Side-chain changes in a minibinder against UPF0122 protein F3D3_3408

The target was UPF0122 protein F3D3_3408 from Eubacteriales.

Target sequence: MFEKKLRLVDLYDFYGKMLTDKQNETMDLYCNMDLSLGEISENLSISRQAVHDTIKRTDKALEKLEAQLGLYERFVSRQNDFNEILKLVEAFKEDHNEKHIDQIARIATKQVE

Starting binder sequence: PSLAENFANFSPVSQWALQQLVQYDRSRKAGKTTEEMVAQVQEAGEEALRNLPLSPKEQREIRERTEALKSIIRELA

The predicted pose of the binder on its target:
Amino acid sequence: MFEKKLRLVDLYDFYGKMLTDKQNETMDLYCNMDLSLGEISENLSISRQAVHDTIKRTDKALEKLEAQLGLYERFVSRQNDFNEILKLVEAFKEDHNEKHIDQIARIATKQVE
Amino acid sequence: PSLAENFANFSPVSQWALQQLVQYDRSRKAGKTTEEMVAQVQEAGEEALRNLPLSPKEQREIRERTEALKSIIRELA
């Protein structure tokens, strides 16, 4: 799975309810069933180019929704920050450097604001 | 199956916003008009501002996302 497709799958997960039924038809096959464009083309009886164009148009729509709502970016930021906190906890357990505690407090404060 | 359904990892504002997407889908399928759905989002934003213990930053975020959702719903009409 390409890195760009991983993002598309995640955005579809957040925003799929805002898409048209036609877009969902294609995107369920592409994202949830992981079908190739050729398999989708056969499944929906449309050309491979039509499948590609629908996916590309839907990707643009999903990116516009993310630009306006930011739900995925905030989720990723929160996951990254929790992982960093866990690393800082382990570092403090190992070396007892209070700098790690200061950094934990800063990251946690950012997430509750 | 989804990341979006795991609310345990979301901020209160993000949880609220995701709930509005679910409510949009539900209302659309129930045949509500665009302006009824816009009014619903407006009321949900006002309710959140009244009833949740939100920081000033979170209050601003609720207001911003309320306007964004209203705009999105009108655009999708």
């Amino acid at each position: 799975m390409f890195e760009k497709k991983l993002r598309l799958v995640d955005l579809y997960d957040f925003y799929g309810k805002m898409l048209t039924d036609k877009q969902n038809e294609t995107m369920d096959l592409y994202c949830n069933m992981d079908l190739s464009l050729g398999e989708i083309s056969e499944n929906l009886s449309i050309s491979r180019q039509a499948v590609h164009d629908t996916i590309k148009r839907t990707d643009k729509a999903l990116e516009k929704l993310e630009a306006q709502l930011g739900l995925y970016e905030r989720f990723v930021s929160r996951q990254n920050d929790f992982n960093e906190i866990l690393k800082l906890v382990e570092a403090f357990k190992e070396d007892h450097n209070e700098k790690h505690i200061d950094q934990i407090a800063r990251i946690a404060t950012k997430q509750v604001e | 199956p989804s990341l979006a359904e795991n609310f345990a990892n979301f901020s209160p504002v993000s949880q609220w916003a995701l709930q509005q997407l679910v409510q949009y889908d539900r209302s659309r399928k129930a045949g509500k008009t665009t302006e009824e759905m816009v009014a619903q989002v407006q009321e949900a934003g006002e309710e959140a501002l009244r009833n949740l213990p939100l920081s000033p930053k979170e209050q601003r975020e609720i207001r911003e996302r309320t306007e964004a959702l209203k705009s999105i719903i009108r655009e999708l009409a």

All structures and effects on binding described here were computed predictions, not measurements.

The first variant combined L3Y and F10W. In the binder's first helix, Leu3 lay against target Asp10, Phe14 and Phe75 and made a backbone hydrogen bond to Asp13, while the binder's loop residue Phe10 touched the same two phenylalanines. When the pair was modeled, the complex was destabilized. The binder could not be placed reliably, so neither enlarged side chain could be singled out as the cause.

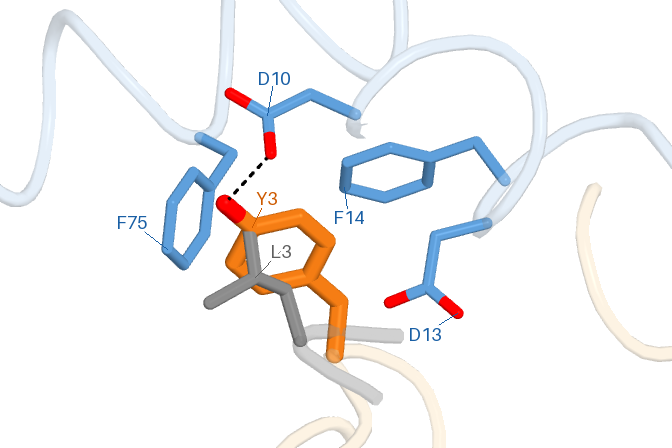
L3Y near target Asp10, Asp13, Phe14 and Phe75, with the old side chain gray, the new one orange and target residues blue. Throughout, dashed lines are the polar contacts of just the one model drawn; the text counts only contacts that most of the models share.

L3F altered only Leu3, beside target Phe14 and Phe75. Its predicted affinity came out far behind that of the starting design, which remained the incumbent. Again no dependable arrangement emerged. In this setting, a rigid phenyl ring may have fitted less easily than leucine.

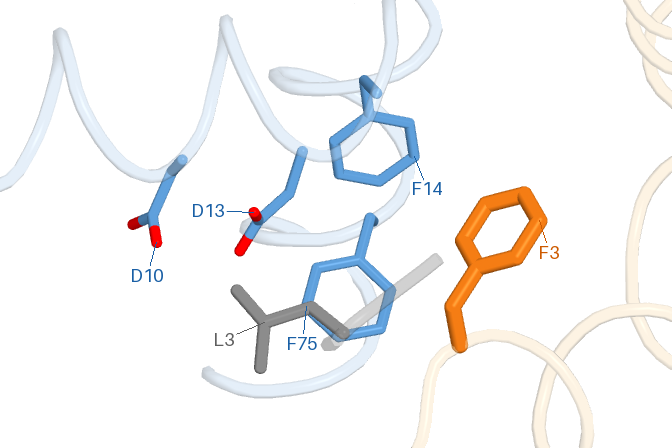
L3F with target Asp10, Asp13, Phe14 and Phe75.

V22D replaced a valine in the binder's second helix that rested against target Lys17. This variant was a keeper, predicted to bind far better, and became the incumbent. Asp22 formed a salt bridge with Lys17, and binder Asn9 gained contact with target Phe75. The benefit could have come from the charge pairing or from removing valine, whose branching next to the backbone is often unfavorable in a helix.

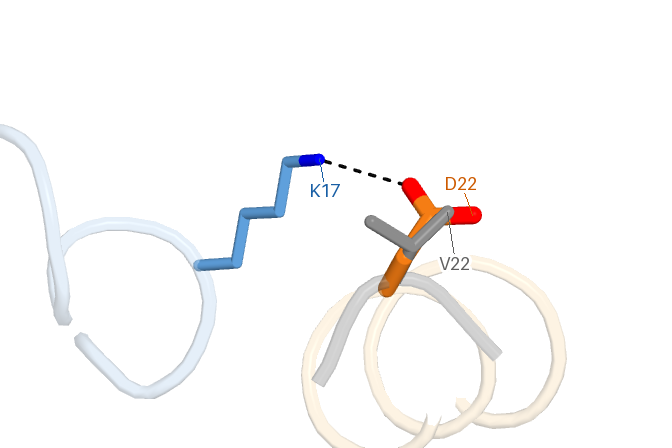
V22D beside target Lys17.

Q42E changed a third-helix glutamine that had no consistent contact with the target. It neither helped nor hurt computed binding. Glu42 found no partner either, and its charge was probably too distant to matter.

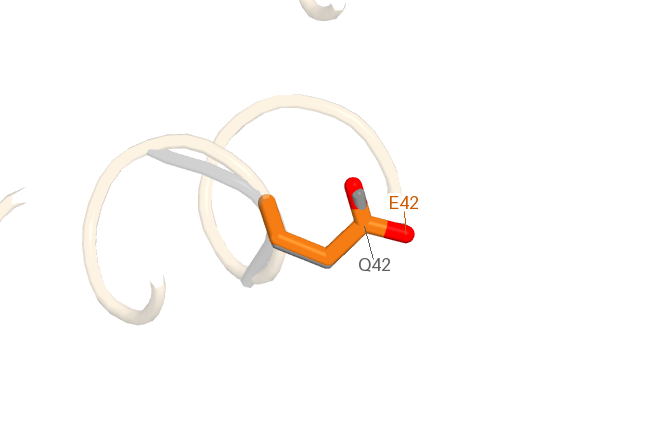
Q42E, with no target residue near enough to show.

A17K lengthened a second-helix alanine that touched target Leu71. When it was modeled, the complex was destabilized. The new lysine still met Leu71 and hydrogen-bonded to the backbone of target Leu69. Elsewhere, binder Phe7 joined the interface, while binder Ser2 and Asn9 lost hydrogen bonds to target Asp13 and Arg78. Fitting a long, charged side chain beside two leucines may have shifted the binder.

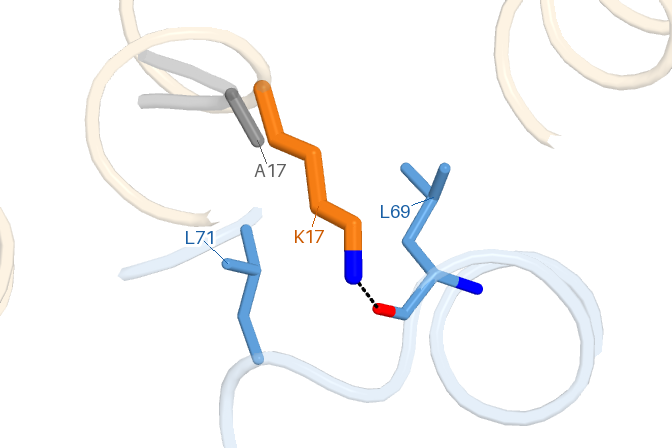
A17K with target Leu69 and Leu71.

L21I reshaped a second-helix leucine lying against target Tyr15 and Met18. Its predicted affinity came out ahead, and it joined V22D in the incumbent. Ile21 kept both partners, and binder Leu69 and Ile72 now reached Met18 as well, although binder Asn9 lost touch with target Phe75. Moving the branch of the side chain apparently let the helices close more snugly around the methionine.

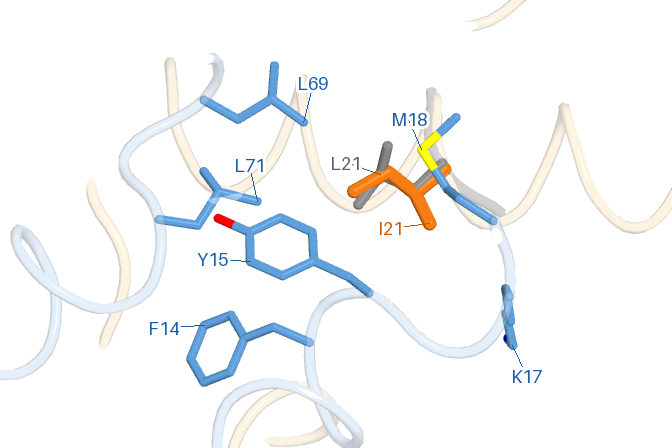
L21I among target Phe14, Tyr15, Lys17, Met18, Leu69 and Leu71.

I72H put a polar ring in the fourth helix, where Ile72 touched target Met18, Leu65, Gln68 and Leu69. The prediction was no gain and no loss, and isoleucine stayed. His72 kept Met18 and Leu65 as partners and hydrogen-bonded to the Met18 backbone, while binder Phe10 moved from target Phe14 and Phe75 to Arg78. The new interactions may have roughly repaid the lost ones.

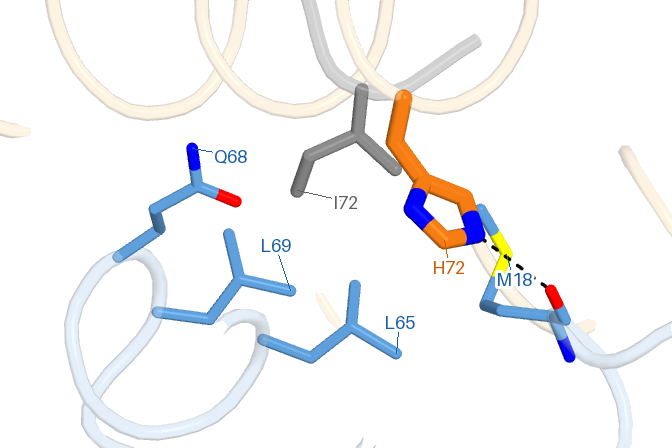
I72H with target Met18, Leu65, Gln68 and Leu69.

L3Y was next paired with D25A. Binder Leu3 sat against target Asp10, Phe14 and Phe75, and Asp25, in the second helix, against target Lys17. Together the changes neither helped nor hurt predicted binding, and they were not retained. Tyr3 settled on target Asp13 and Phe14, and Ala25 still touched Lys17. Binder Arg28 traded its salt bridge with target Asp21 for hydrogen bonds to the backbone of Lys17 and Leu19. An aromatic residue could thus be accommodated at position 3, at least in this combination.

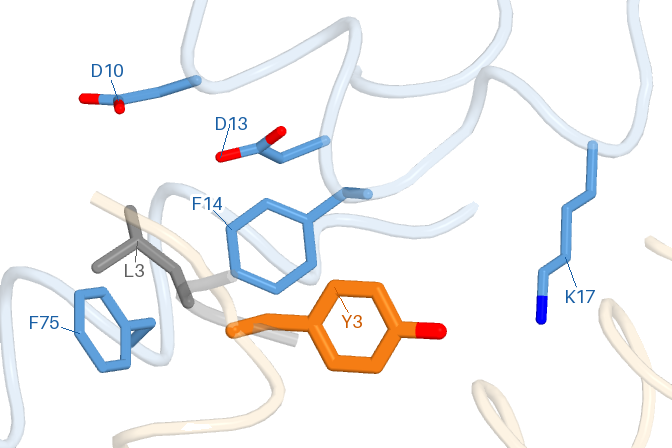
L3Y with target Asp10, Asp13, Phe14, Lys17 and Phe75.

I21R and A68W were made together. Binder Ile21 lay against target Tyr15 and Met18, whereas Ala68, in the fourth helix, only grazed target Gln68 and Leu69. The modeled complex was greatly destabilized, and the binder's position became uncertain. Burying a charge at a hydrophobic position was a plausible cause, but so was crowding by the tryptophan.

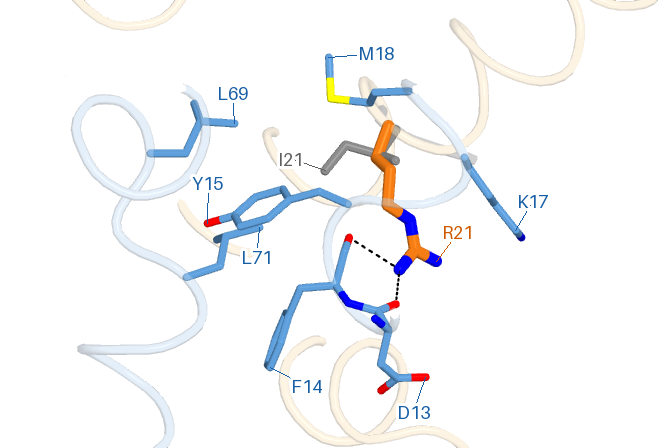
I21R amid target residues including Phe14, Tyr15, Met18 and Leu71.

E61D shortened a fourth-helix glutamate that formed a salt bridge with target Arg74. Set against the incumbent, its predicted affinity came out even, and glutamate remained. Asp61 made the same bridge, suggesting that either length of acid could reach the flexible arginine.

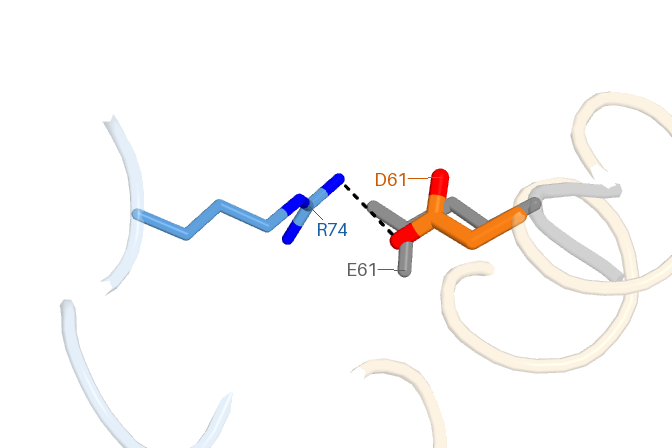
E61D beside target Arg74.

R28K exchanged one basic residue for another in the second helix, where Arg28 paired with target Asp21. The modeled result was no gain and no loss, so arginine stayed. Lys28 hydrogen-bonded to the backbone of target Leu19 instead, and one polar contact seemed able to stand in for the other.

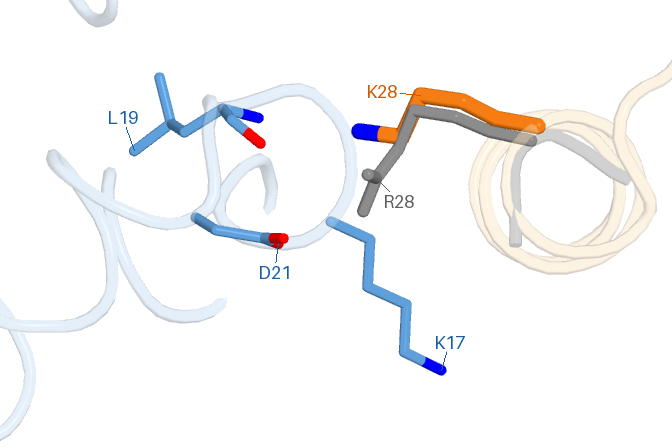
R28K with target Lys17, Leu19 and Asp21.

K57R altered a fourth-helix lysine that only brushed target Glu113. It neither helped nor hurt computed binding and was set aside. Arg57 hydrogen-bonded to the Glu113 backbone but lay near the positive charge of target Arg74, while binder Arg65 no longer did. These small effects may have canceled.

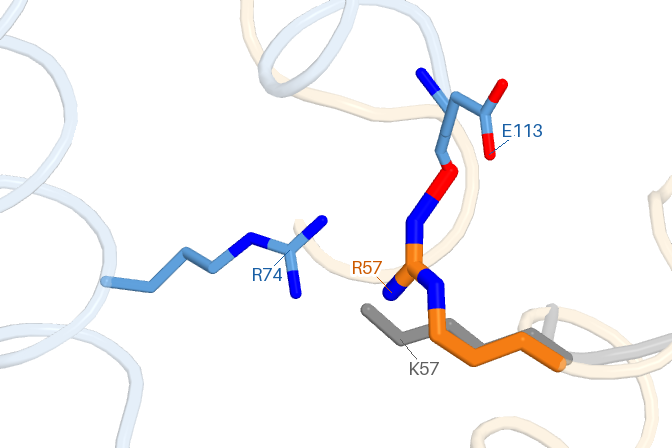
K57R with target Arg74 and Glu113.

E61Q replaced binder Glu61, the salt-bridge partner of target Arg74, with a neutral amide of similar size. When it was modeled, the complex was destabilized. Gln61 made only marginal contact with the arginine. Since aspartate had served as well as glutamate, the negative charge appeared to be what mattered here.

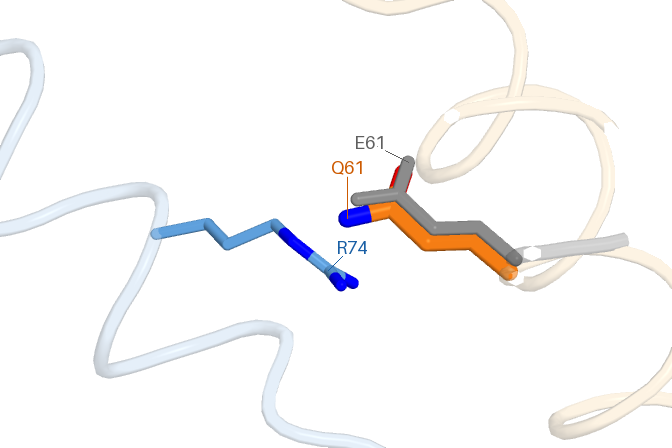
E61Q beside target Arg74.

D22A removed the binder carboxylate that paired with target Lys17. Its predicted affinity came out even, and Asp22 was retained. Ala22 scarcely reached the lysine, and binder Ser55 gained a hydrogen bond to the backbone of target Glu113. With the salt bridge apparently dispensable, the earlier gain from V22D may have owed more to the loss of valine.

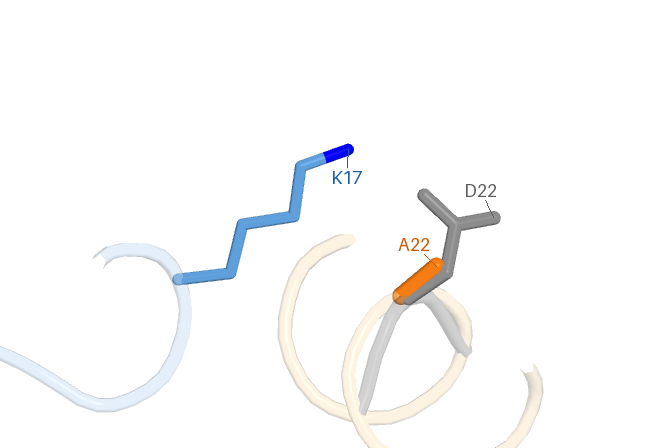
D22A beside target Lys17.

K32L, in a binder loop, was combined with Q42E in the third helix. Neither original residue had a lasting contact with the target. The prediction showed no gain and no loss, and the incumbent stood. Both replacements also stayed clear of the interface, which probably explained the result.

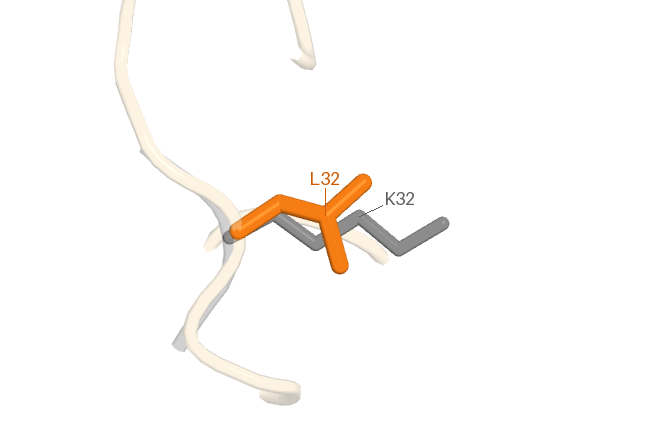
K32L, with no target residue near enough to show.

E75K reversed the charge of a fourth-helix glutamate that formed a salt bridge with target Lys64. It neither helped nor hurt predicted binding and was not adopted. Lys75 now lay near a like charge, and binder Leu3 gained packing against target Asp13. The original bridge, close to the end of the binder, may have been too exposed to water to contribute much.

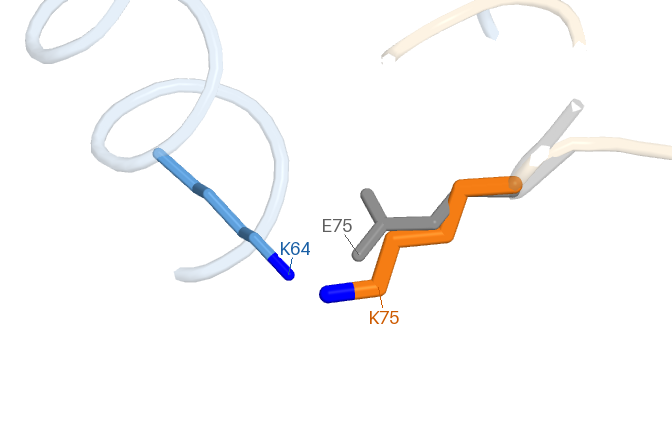
E75K beside target Lys64.

A17W and Y24W placed two tryptophans in the second helix, where Ala17 touched target Leu71 and Tyr24 touched target Met18. When they were modeled, the complex was strongly destabilized. Both kept their partners, with Trp17 adding target Leu69 and Trp24 adding target Lys17. However, binder Phe7 moved into the interface, and binder Asn9, Phe10 and Leu18 each lost a contact. The added bulk probably disturbed the surrounding fit, though the share of each change was unknown.

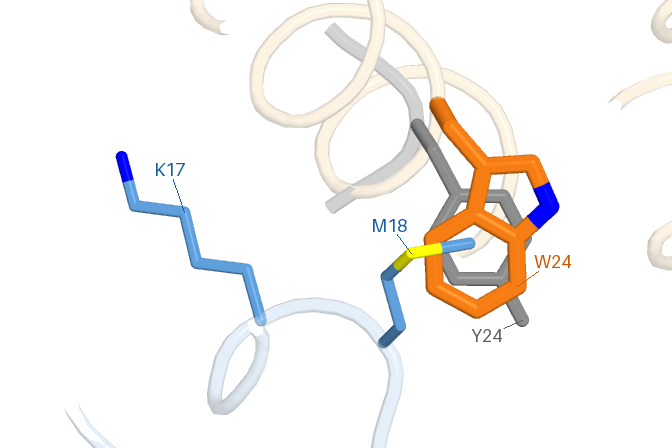
Y24W with target Lys17 and Met18.

S14Y and L18W enlarged two other second-helix residues. Ser14 lightly touched target Leu71 and Arg74, and Leu18 rested on Leu71. The predicted affinity came out behind the incumbent's. Tyr14 lay against Leu71 and Arg74, while Trp18 turned to target Phe14, and binder Phe10 left Phe14 and Phe75 for Arg78. The new rings may have competed for surface that the binder already covered.

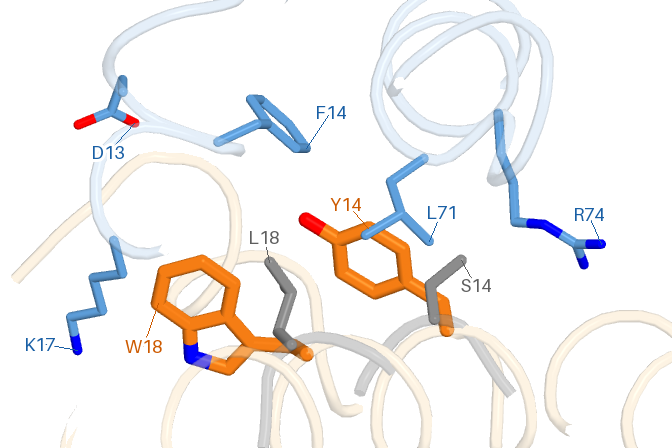
S14Y and L18W with target Asp13, Phe14, Lys17, Leu71 and Arg74.

F10M and A17V changed the loop phenylalanine on target Phe14 and Phe75 and the alanine on target Leu71. This variant was a keeper, predicted to bind better, and became the incumbent. Met10 held both phenylalanines, and Val17 reached target Leu69 as well as Leu71. Binder Leu3, Asn6 and Ser55 gained contacts with target Asp13, Phe75 and Glu113, respectively. A flexible methionine and a modestly larger hydrophobic residue may have filled space without crowding, but neither was tested alone.

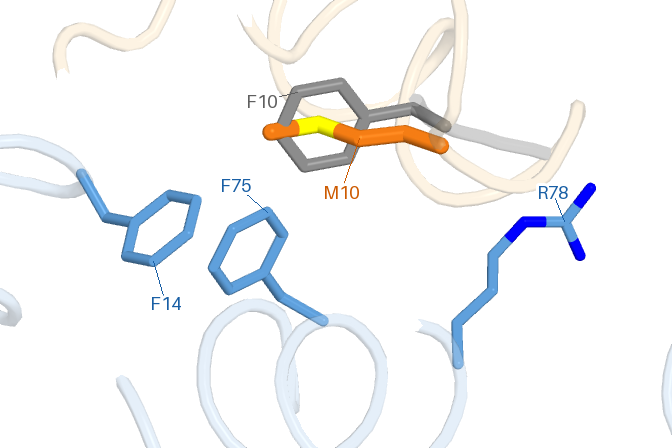
F10M with target Phe14, Phe75 and Arg78.

The best design overall carried F10M, A17V, L21I and V22D. It was predicted to bind far better than the starting design, and its interface was modeled with confidence.

Final binder sequence: PSLAENFANMSPVSQWVLQQIDQYDRSRKAGKTTEEMVAQVQEAGEEALRNLPLSPKEQREIRERTEALKSIIRELA

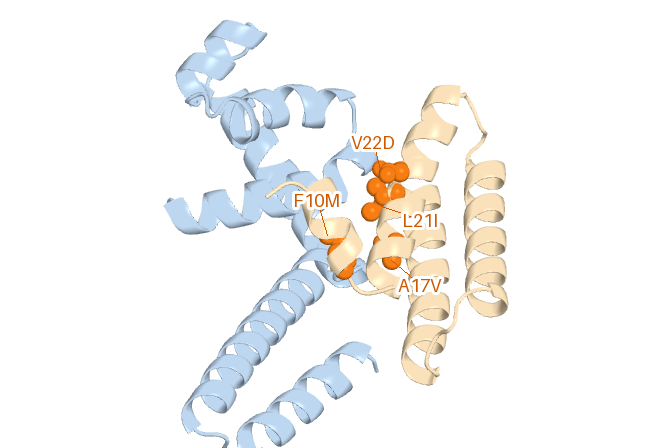
The final complex, with the target pale blue, the binder pale orange and side chains that differ from the start as orange spheres.

The predictions favored a binder that covered the target's hydrophobic surface with moderately sized nonpolar side chains. Binder Leu3 and Met10 lay on target Phe14, with Met10 also on Phe75. Binder Val17 and Leu18 covered target Leu71, and binder Ile21, preferred over leucine, met target Tyr15 and Met18. Binder Tyr24, Ile72 and Leu76 completed the packing around that methionine.

Among the polar positions, the predictions favored an acid at binder position 61, facing target Arg74, and aspartate or alanine over valine at position 22. The salt bridges from positions 28 and 75 could be given up, and changes away from the interface offered nothing. The choices to avoid were phenylalanine at position 3, lysine at 17 and glutamine at 61. Arginine at 21 and tryptophan at 10, 17, 18, 24 or 68 also appeared only in variants with weaker predicted binding, although each was tested alongside a second change.